Reading a minibinder interface on a Pseudomonas CdiI protein

The binder covers a mostly helical surface of a CdiI immunity protein domain-containing protein from Pseudomonas. Aromatic and aliphatic side chains surround a glycine there, and charged and polar residues from the helices and nearby loops complete the site.

Target sequence: MKNKPSMSIIRGLLFTYDIENTDDLEREKLIASKDINNERELIKLFDELTKPEFLAYTKTEQEWFIDSITHFLATNDSFDAVFKNMATYFSAPVIDQKKFMHVLLSCLKNYYYTPNSES

The binder is an 82-residue miniprotein that meets this surface with its first and third helices.

Starting binder sequence: MLTEEERRRRRRDGNLYYALKGELGPGSEDPERLRRAVAAKSDEKLEELERIAEMFADDDRHGDAARAVLEFVREAREARRQ

Predicted complex (target, then binder):
């Protein structure tokens, strides 16, 4: 099924990193320890914390995340709807939101096509 | 204190909340405020909200929040047909 691209579900996916997600101090420390403006470090963070949550969604839902990010990157839309009022455990602000989303998209595609691969 | 399964469930509840936060505003956990916020949305937004709520409603370890959103969206859409 084809769902309309949604900024809302992208924001929902990133709740993993939000300061209101307070259930695990070691996870908070891990998030703060990574330079999310460094692609290699960001990928490691996504592999550890986003990958397990993403794989818990159905294949159709996984496709919706991927299709949504793909769409908004292709139309060159602002991701302000995702990052607006977002307060995270990241140690620094996201400098380049589109670069962040490109890295996320690349990771999600990898998880979708090779879910059991060792990263 | 919390098991890993309970932590995962709390995160999925948070995912639903944050997916909807920009559309429904603060206090979305209050059922009557949630109903009014949903009823105020355009047809396009109701369709988006329905898809989001359906994504979370199939999780048997998820709370009732997704079902409530889905119910209110369907109410609003039905009311507009009459």
């Amino acid at each position: 099924m084809k769902n309309k691209p949604s900024m809302s579900i992208i924001r929902g996916l990133l709740f993993t990193y939000d300061i209101e997600n307070t259930d695990d101090l070691e996870r908070e420390k891990l998030i703060a320890s990574k330079d999310i403006n460094n692609e290699r470090e960001l990928i490691k963070l996504f592999d550890e914390l986003t990958k397990p949550e993403f794989l818990a969604y159905t294949k159709t839902e996984q496709e919706w995340f991927i299709d949504s990010i793909t769409h908004f990157l292709a139309t060159n839309d602002s991701f302000d709807a995702v990052f607006k009022n977002m307060a995270t455990y990241f140690s620094a602000p996201v400098i380049d939101q589109k670069k962040f989303m490109h890295v996320l998209l690349s990771c999600l595609k990898n998880y979708y096509y090779t879910p059991n691969s060792e990263s | 204190m919390l098991t890993e399964e309970e932590r995962r469930r709390r995160r999925r509840d948070g995912n639903l909340y944050y997916a909807l936060k920009g559309e429904l505003g603060p206090g979305s956990e209050d059922p009557e405020r949630l109903r009014r916020a949903v009823a105020a949305k355009s047809d396009e937004k109701l369709e988006e909200l329905e898809r989001i709520a359906e994504m979370f409603a199939d999780d048997d370890r998820h709370g009732d929040a997704a079902r409530a959103v889905l119910e209110f969206v369907r109410e609003a859409r039905e009311a507009r047909r009459q």

All structures and binding outcomes here are predicted by computation, not measured. Each step makes one or two replacements in the best design so far, and they are carried forward only if the variant ranks higher.

Step 1. The binder receives asparagine in place of Ala19, a first-helix residue whose backbone hydrogen bonds to target Ser8. The replacement is predicted to impair binding. No reliable bound arrangement emerges, so new contacts cannot be read, but a larger polar side chain may fit poorly so close to the target.

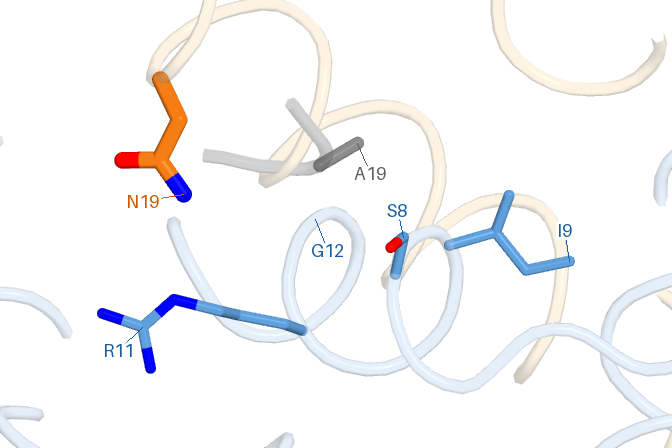
Asparagine (orange) in place of Ala19 (gray), overlaid on the earlier pose, with target Ser8, Ile9, Arg11 and Gly12 (blue). Throughout, dashed lines are the polar contacts of just the one model drawn; the text counts only contacts that most of the models share.

Step 2. Next comes threonine in place of Asn15, which hydrogen bonds from the first helix to the backbone of target Gly12. Predicted affinity decreases, and the binder's placement becomes uncertain. Threonine is shorter and branches near the backbone, so it may be unable to reach the same partner.

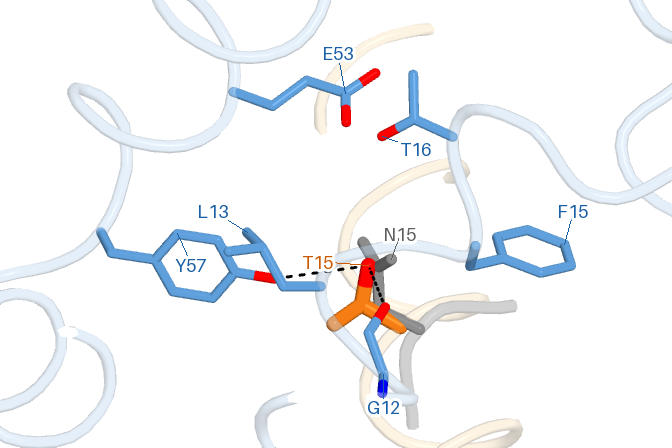
Threonine in place of Asn15, with target Gly12, Phe15, Thr16 and Glu53.

Step 3. The third helix takes arginine in place of Glu48, which only grazes target Ser6 and Ser8. This variant ranks lower and has no dependable docking. Such faint contacts explain little, although a positive charge may be unwelcome near target Lys4.

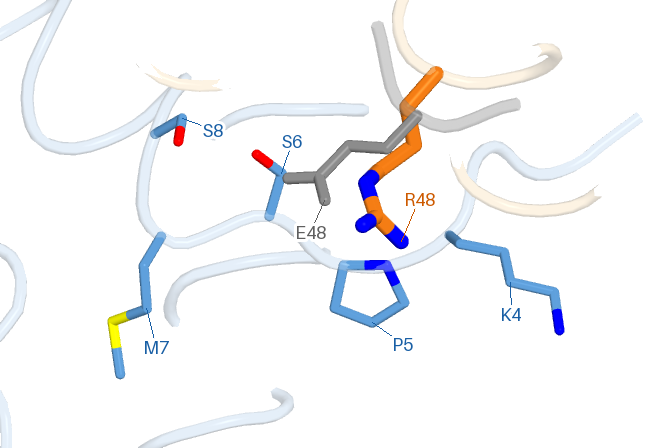
Arginine in place of Glu48, with target Lys4, Ser6 and Ser8.

Step 4. This step puts alanine in place of Tyr18, a first-helix residue that lies against target Arg11, Gly12, Phe15 and Asp18 and hydrogen bonds to that aspartate. Predicted affinity increases greatly, and the alanine is kept. It touches only target Phe15. A plausible inference is that the ring, for all its contacts, keeps the rest of the helix from seating well.

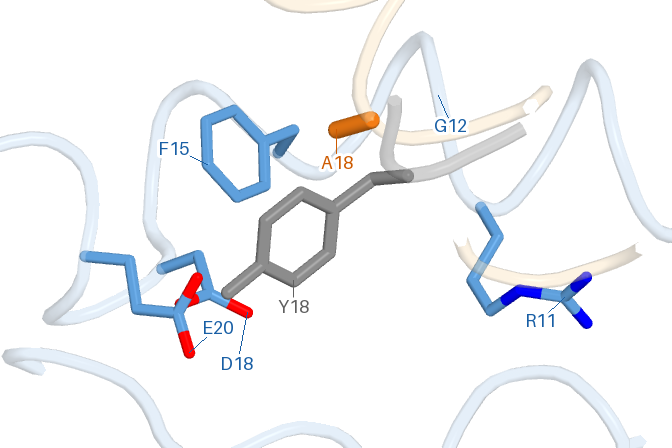
Alanine in place of Tyr18, with target Arg11, Gly12, Phe15 and Asp18.

Step 5. Two replacements come together: arginine in place of Glu44, which forms a salt bridge with target Lys4, and lysine in place of Glu48, now hydrogen bonded to target Ser6. The pair is predicted to be very harmful, and no convincing complex forms. Repulsion from target Lys4 would fit both this result and step 3, though the two effects cannot be separated.

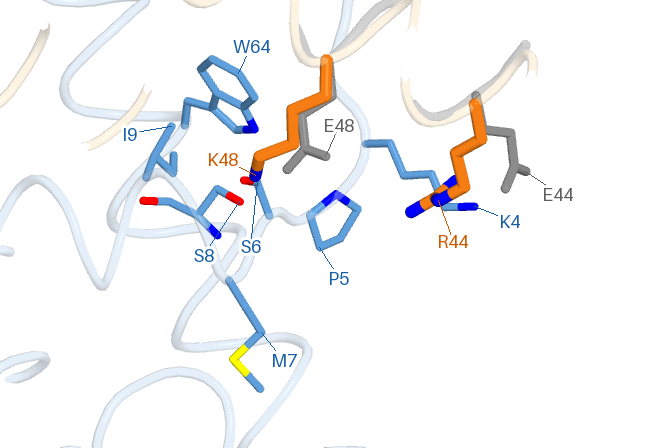
Arginine in place of Glu44 and lysine in place of Glu48, overlaid on the earlier pose, with target Lys4, Ser6 and Trp64.

Step 6. The variant has phenylalanine in place of both Arg8 and Asn15. The arginine rests on target Pro52, while the asparagine now touches target Phe15 and hydrogen bonds to target Thr16, Glu53 and the Gly12 backbone. It ranks far lower. Binder Phe8 finds no lasting partner, and binder Phe15 lies against target Ile9, Gly12, Leu13, Tyr57 and Phe65. This hydrophobic contact probably fails to repay the lost hydrogen bonds, but either replacement could contribute.

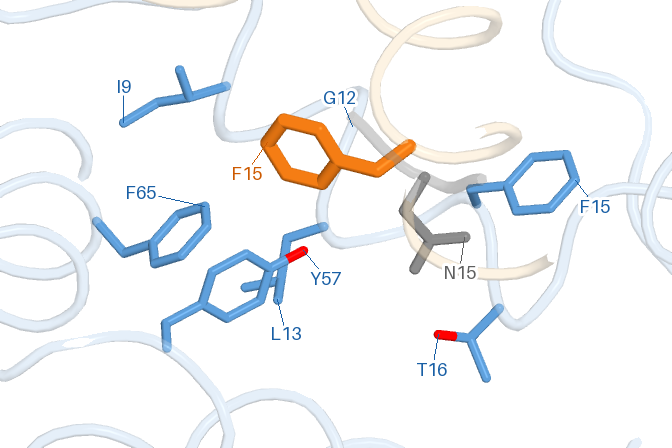
Phenylalanine in place of Asn15, with target Ile9, Gly12, Leu13, Tyr57 and Phe65.

Step 7. Here the binder has lysine in place of Arg11, which forms a salt bridge with target Glu53 near the like charge of target Arg27. The change is predicted to be neutral, so arginine stays. Lysine still touches target Glu53, pairs with target Asp23 and hydrogen bonds to target Asn21. Either positive side chain seems to suit this largely acidic patch.

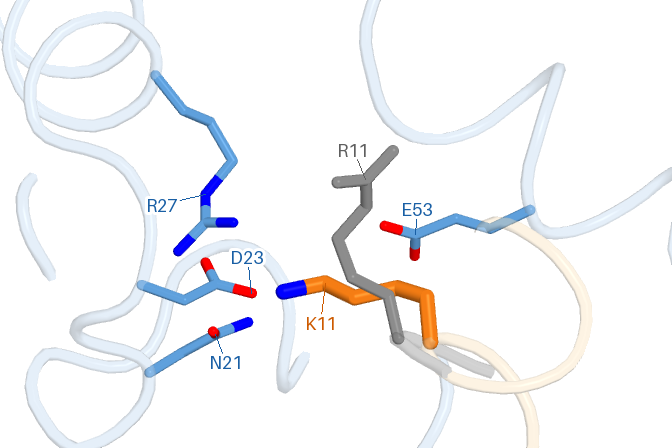
Lysine in place of binder Arg11, with target Asn21, Asp23, Arg27 and Glu53.

Step 8. One position along, lysine goes in place of Arg12, which leans on target Ala56 and Tyr57 and forms a salt bridge with target Glu61. This is predicted to improve binding and is carried forward. Lysine retains both packing partners but lacks the salt bridge, so the contacts do not explain the gain.

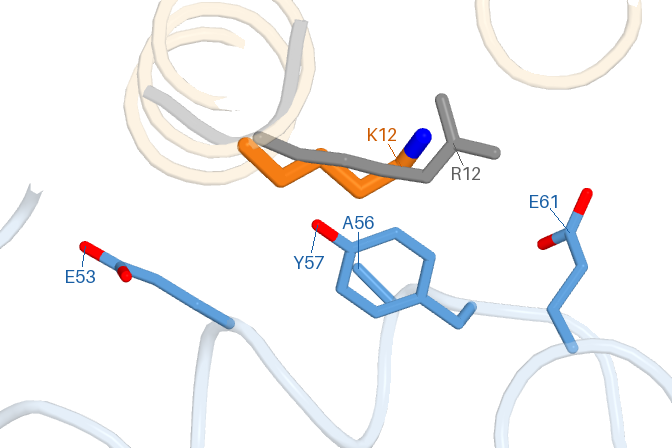
Lysine in place of Arg12, with target Ala56, Tyr57 and Glu61.

Step 9. The third helix receives phenylalanine in place of Met55, which sits against target Tyr57, Glu61 and Trp64. Predicted affinity decreases. The ring adds target Ile9 and Phe65 to those partners, and the binder shifts. Its first helix gains contacts with target Ser8, Arg11 and Gly12, while its Arg8 and Lys12 lose hold of target Pro52, Ala56 and Tyr57. A rigid ring may force a repositioning that flexible methionine avoids.

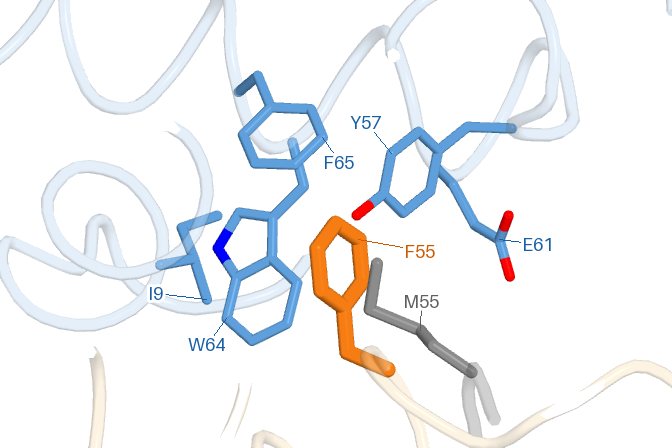
Phenylalanine in place of Met55, with target Ile9, Tyr57, Glu61, Trp64 and Phe65.

Step 10. This step combines methionine in place of binder Arg11, now salt bridged to target Asp23 and Asp24, with lysine in place of Leu16, which touches target Tyr57. Together they are predicted to be strongly deleterious, leaving the binding mode unresolved. Losing the charge pairs, putting a charge on a hydrophobic contact, or both could be responsible.

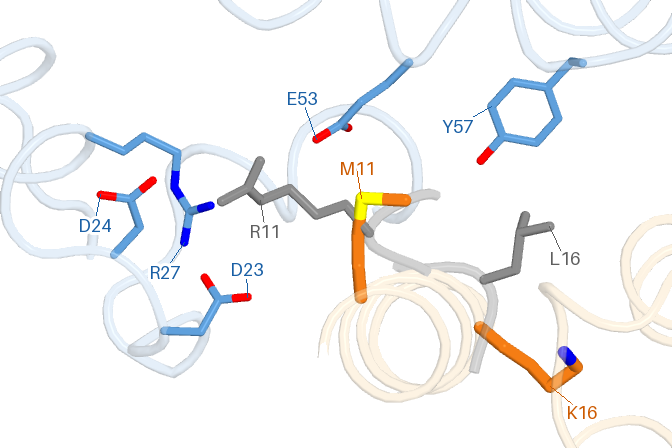
Methionine in place of binder Arg11 and lysine in place of Leu16, with target Asp23, Asp24 and Tyr57.

Step 11. The binder takes leucine in place of Ile52, which nestles against target Ile9 and Trp64 from the third helix. The variant ranks lower. Leucine merely brushes the tryptophan, and a salt bridge between binder Glu23 and target Arg11 disappears. Since the two side chains are isomers, the position of the branch probably matters more than hydrophobicity alone.

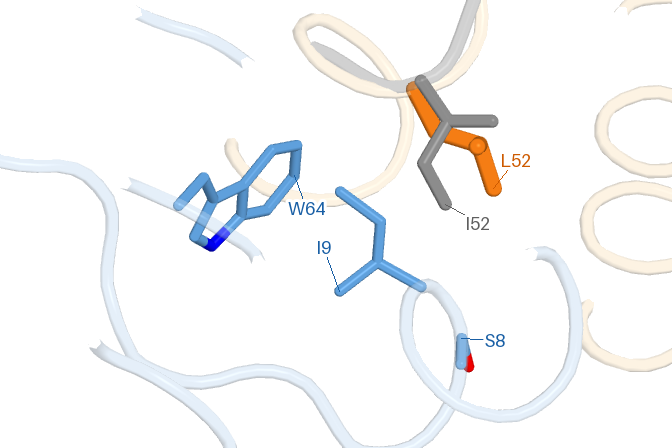
Leucine in place of Ile52, with target Ser8, Ile9 and Trp64.

Step 12. Now phenylalanine stands in place of Ala18, whose one partner is target Phe15. The replacement is predicted to be harmful. The new residue contacts target Arg11, Phe15 and Asp18, but binder Asn15 loses its hydrogen bond to target Thr16, and binder Glu23 its salt bridge to target Arg11. As with tyrosine, a ring here appears to gain local contacts at its neighbours' expense.

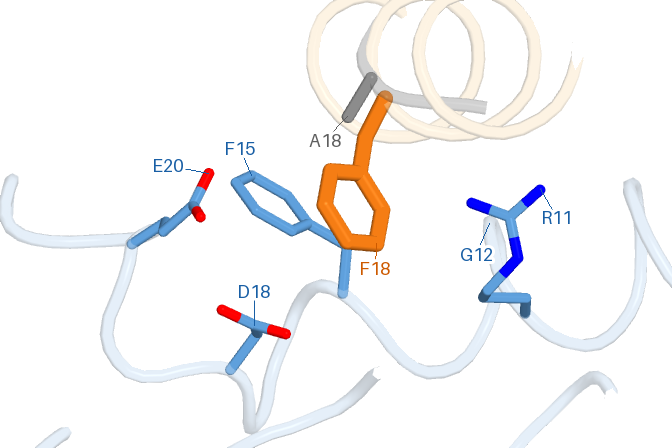
Phenylalanine in place of Ala18, with target Arg11, Phe15 and Asp18.

Step 13. The replacements are phenylalanine in place of Gly22, a first-helix residue with no regular partner, and aspartate in place of Glu44, which pairs with target Lys4. Predicted affinity increases, and both are kept. The ring settles among target Met7, Ser8, Arg11, Ala81, Val82 and Asn85. The aspartate makes no persistent contact, and first-helix contacts with target Pro52, Ala56 and Thr16 lapse. The newly covered surface may outweigh these losses, though neither replacement is tested alone.

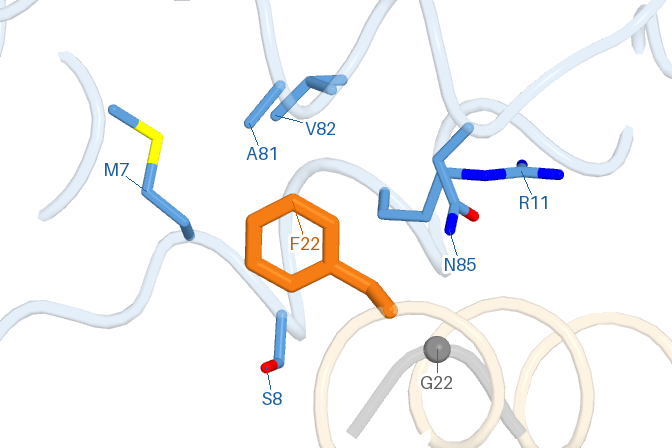
Phenylalanine in place of Gly22, with the old binder overlaid on the new pose, beside target Met7, Arg11, Val82 and Asn85.

Step 14. The variant carries valine in place of binder Arg11, which pairs with target Asp23, and lysine in place of Glu23, which hydrogen bonds to target Ser8. This is predicted to impair binding severely, and no trustworthy placement is found. As in step 10, a positive charge is withdrawn from the acidic patch, but the new lysine might also repel target Arg11.

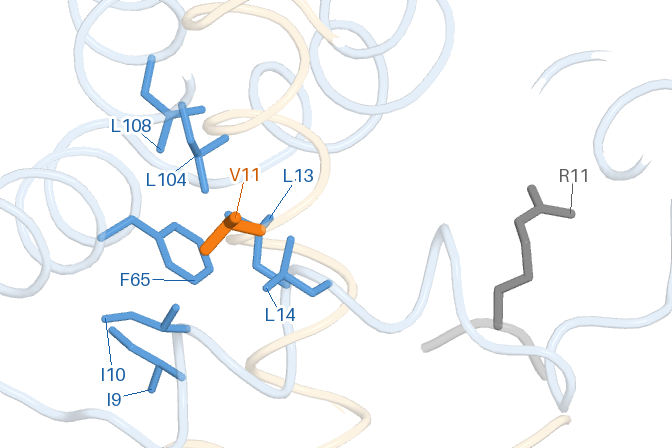
Valine in place of binder Arg11, overlaid on the earlier pose, with target Ile9, Leu13 and Phe65 among the residues drawn.

Step 15. Aspartate goes in place of Lys21, which hydrogen bonds to the backbone of target Asn85 near target Arg11, and serine in place of Phe22, which covers the patch described in step 13. The ranking is essentially unchanged, and neither is kept. Aspartate has no stable partner, while serine touches target Ser8 and Arg11 and hydrogen bonds to the backbone of target Ala81. That bond, or relief of repulsion from target Arg11, may offset the missing ring.

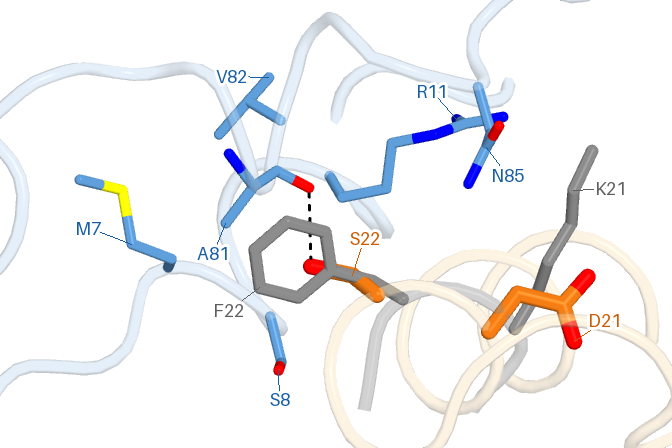
Aspartate in place of Lys21 and serine in place of Phe22, with target Ser8, Arg11, Ala81 and Asn85.

Step 16. The third helix has aspartate in place of Met55 and tyrosine in place of Phe56. Both original residues contact target Ile9, Tyr57 and Phe65, and the methionine also reaches target Glu61 and Trp64. Predicted affinity decreases sharply, with no well-defined complex. Burying a carboxylate near target Glu61 is probably costly, and the added hydroxyl may also suit this hydrophobic patch poorly.

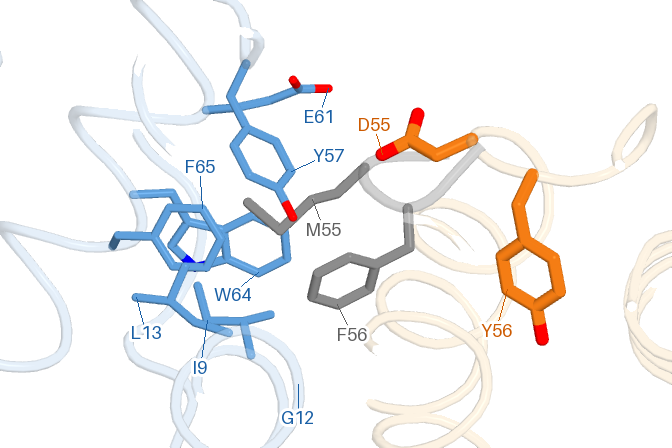
Aspartate in place of Met55 and tyrosine in place of Phe56, overlaid on the earlier pose, with target Ile9, Tyr57, Glu61 and Phe65.

Step 17. The binder receives proline in place of Asp43, which has no consistent contact with the target. This is predicted to be harmless but no better, so aspartate remains. Proline also finds no partner, and it is probably tolerated because it sits near the start of the third helix, where its missing backbone hydrogen matters little.

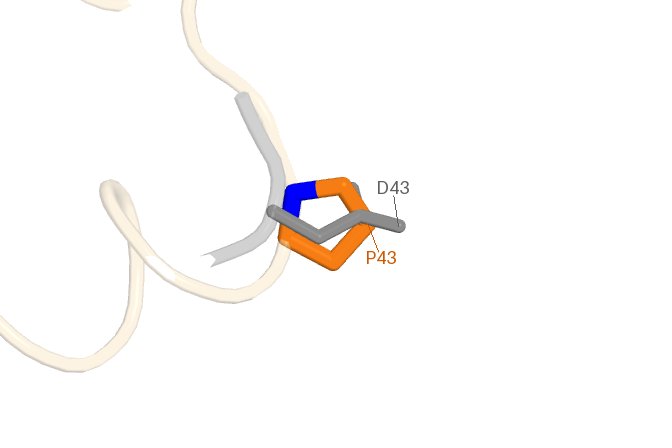
Proline in place of Asp43, with no target residue close enough to draw.

Step 18. The first helix takes isoleucine in place of Arg8, by now without a steady partner, and arginine in place of Lys12, which only skims target Tyr57. The pair is predicted to be beneficial and is kept. Isoleucine rests on target Pro52, and arginine lies along target Ala56 and Tyr57, hydrogen bonding to the alanine's backbone. Binder Arg11, Asn15 and Glu48 gain contacts with target Asp24, Thr16 and Trp64, respectively. Since lysine ranks higher in step 8, the preference at position 12 seems to depend on the rest of the binder, or isoleucine may supply the gain.

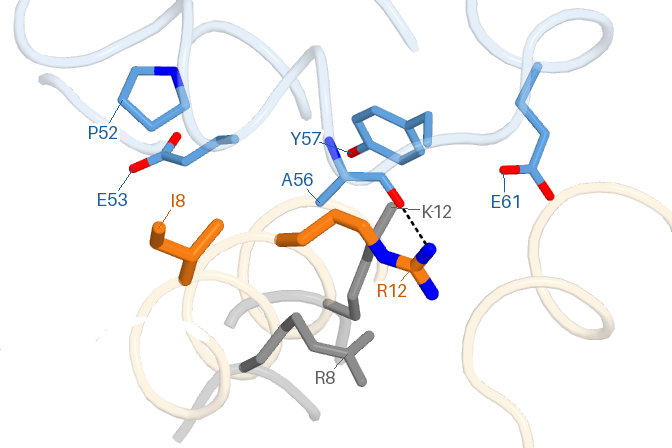
Isoleucine in place of Arg8 and arginine in place of Lys12, with the old binder overlaid on the new pose, beside target Pro52, Ala56 and Tyr57.

The design from step 18 is the best overall. It ranks far higher than the start, and its interface is predicted with confidence. It differs from the starting binder by carrying Ile8, Ala18, Phe22 and Asp44.

Final binder sequence: MLTEEERIRRRRDGNLYAALKFELGPGSEDPERLRRAVAAKSDDKLEELERIAEMFADDDRHGDAARAVLEFVREAREARRQ

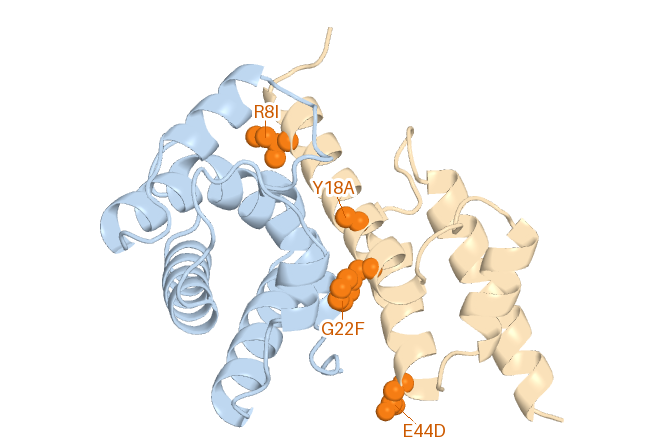
The final complex, with the target pale blue, the binder pale orange and side chains that differ from the start as orange spheres.

On the binder's first helix, the predictions favor a small side chain at position 18, against target Phe15, where alanine gives the largest gain from one replacement. They favor asparagine at 15 for hydrogen bonds to target Thr16 and Glu53, and a positive charge at 11 facing target Asp23 and Asp24. With support only from paired replacements, they also favor isoleucine at 8 alongside arginine at 12, leucine at 16, and phenylalanine at 22, although serine there does about as well when position 21 is aspartate.

On the third helix, the predictions favor Ile52 and Met55, and less certainly Phe56, for the hydrophobic surface around target Ile9, Tyr57 and Trp64. Acidic residues suit positions 44 and 48: in the final model, binder Asp44 pairs with target Lys4, and binder Glu48 hydrogen bonds to target Ser6 and Ser8.

The predictions disfavor aromatic rings at binder positions 18 and 55, threonine at 15, asparagine at 19, leucine at 52 and positive charge at 48. Paired replacements also warn against removing the charge at 11, reversing it at 23 or 44, or adding one at 16 or 55.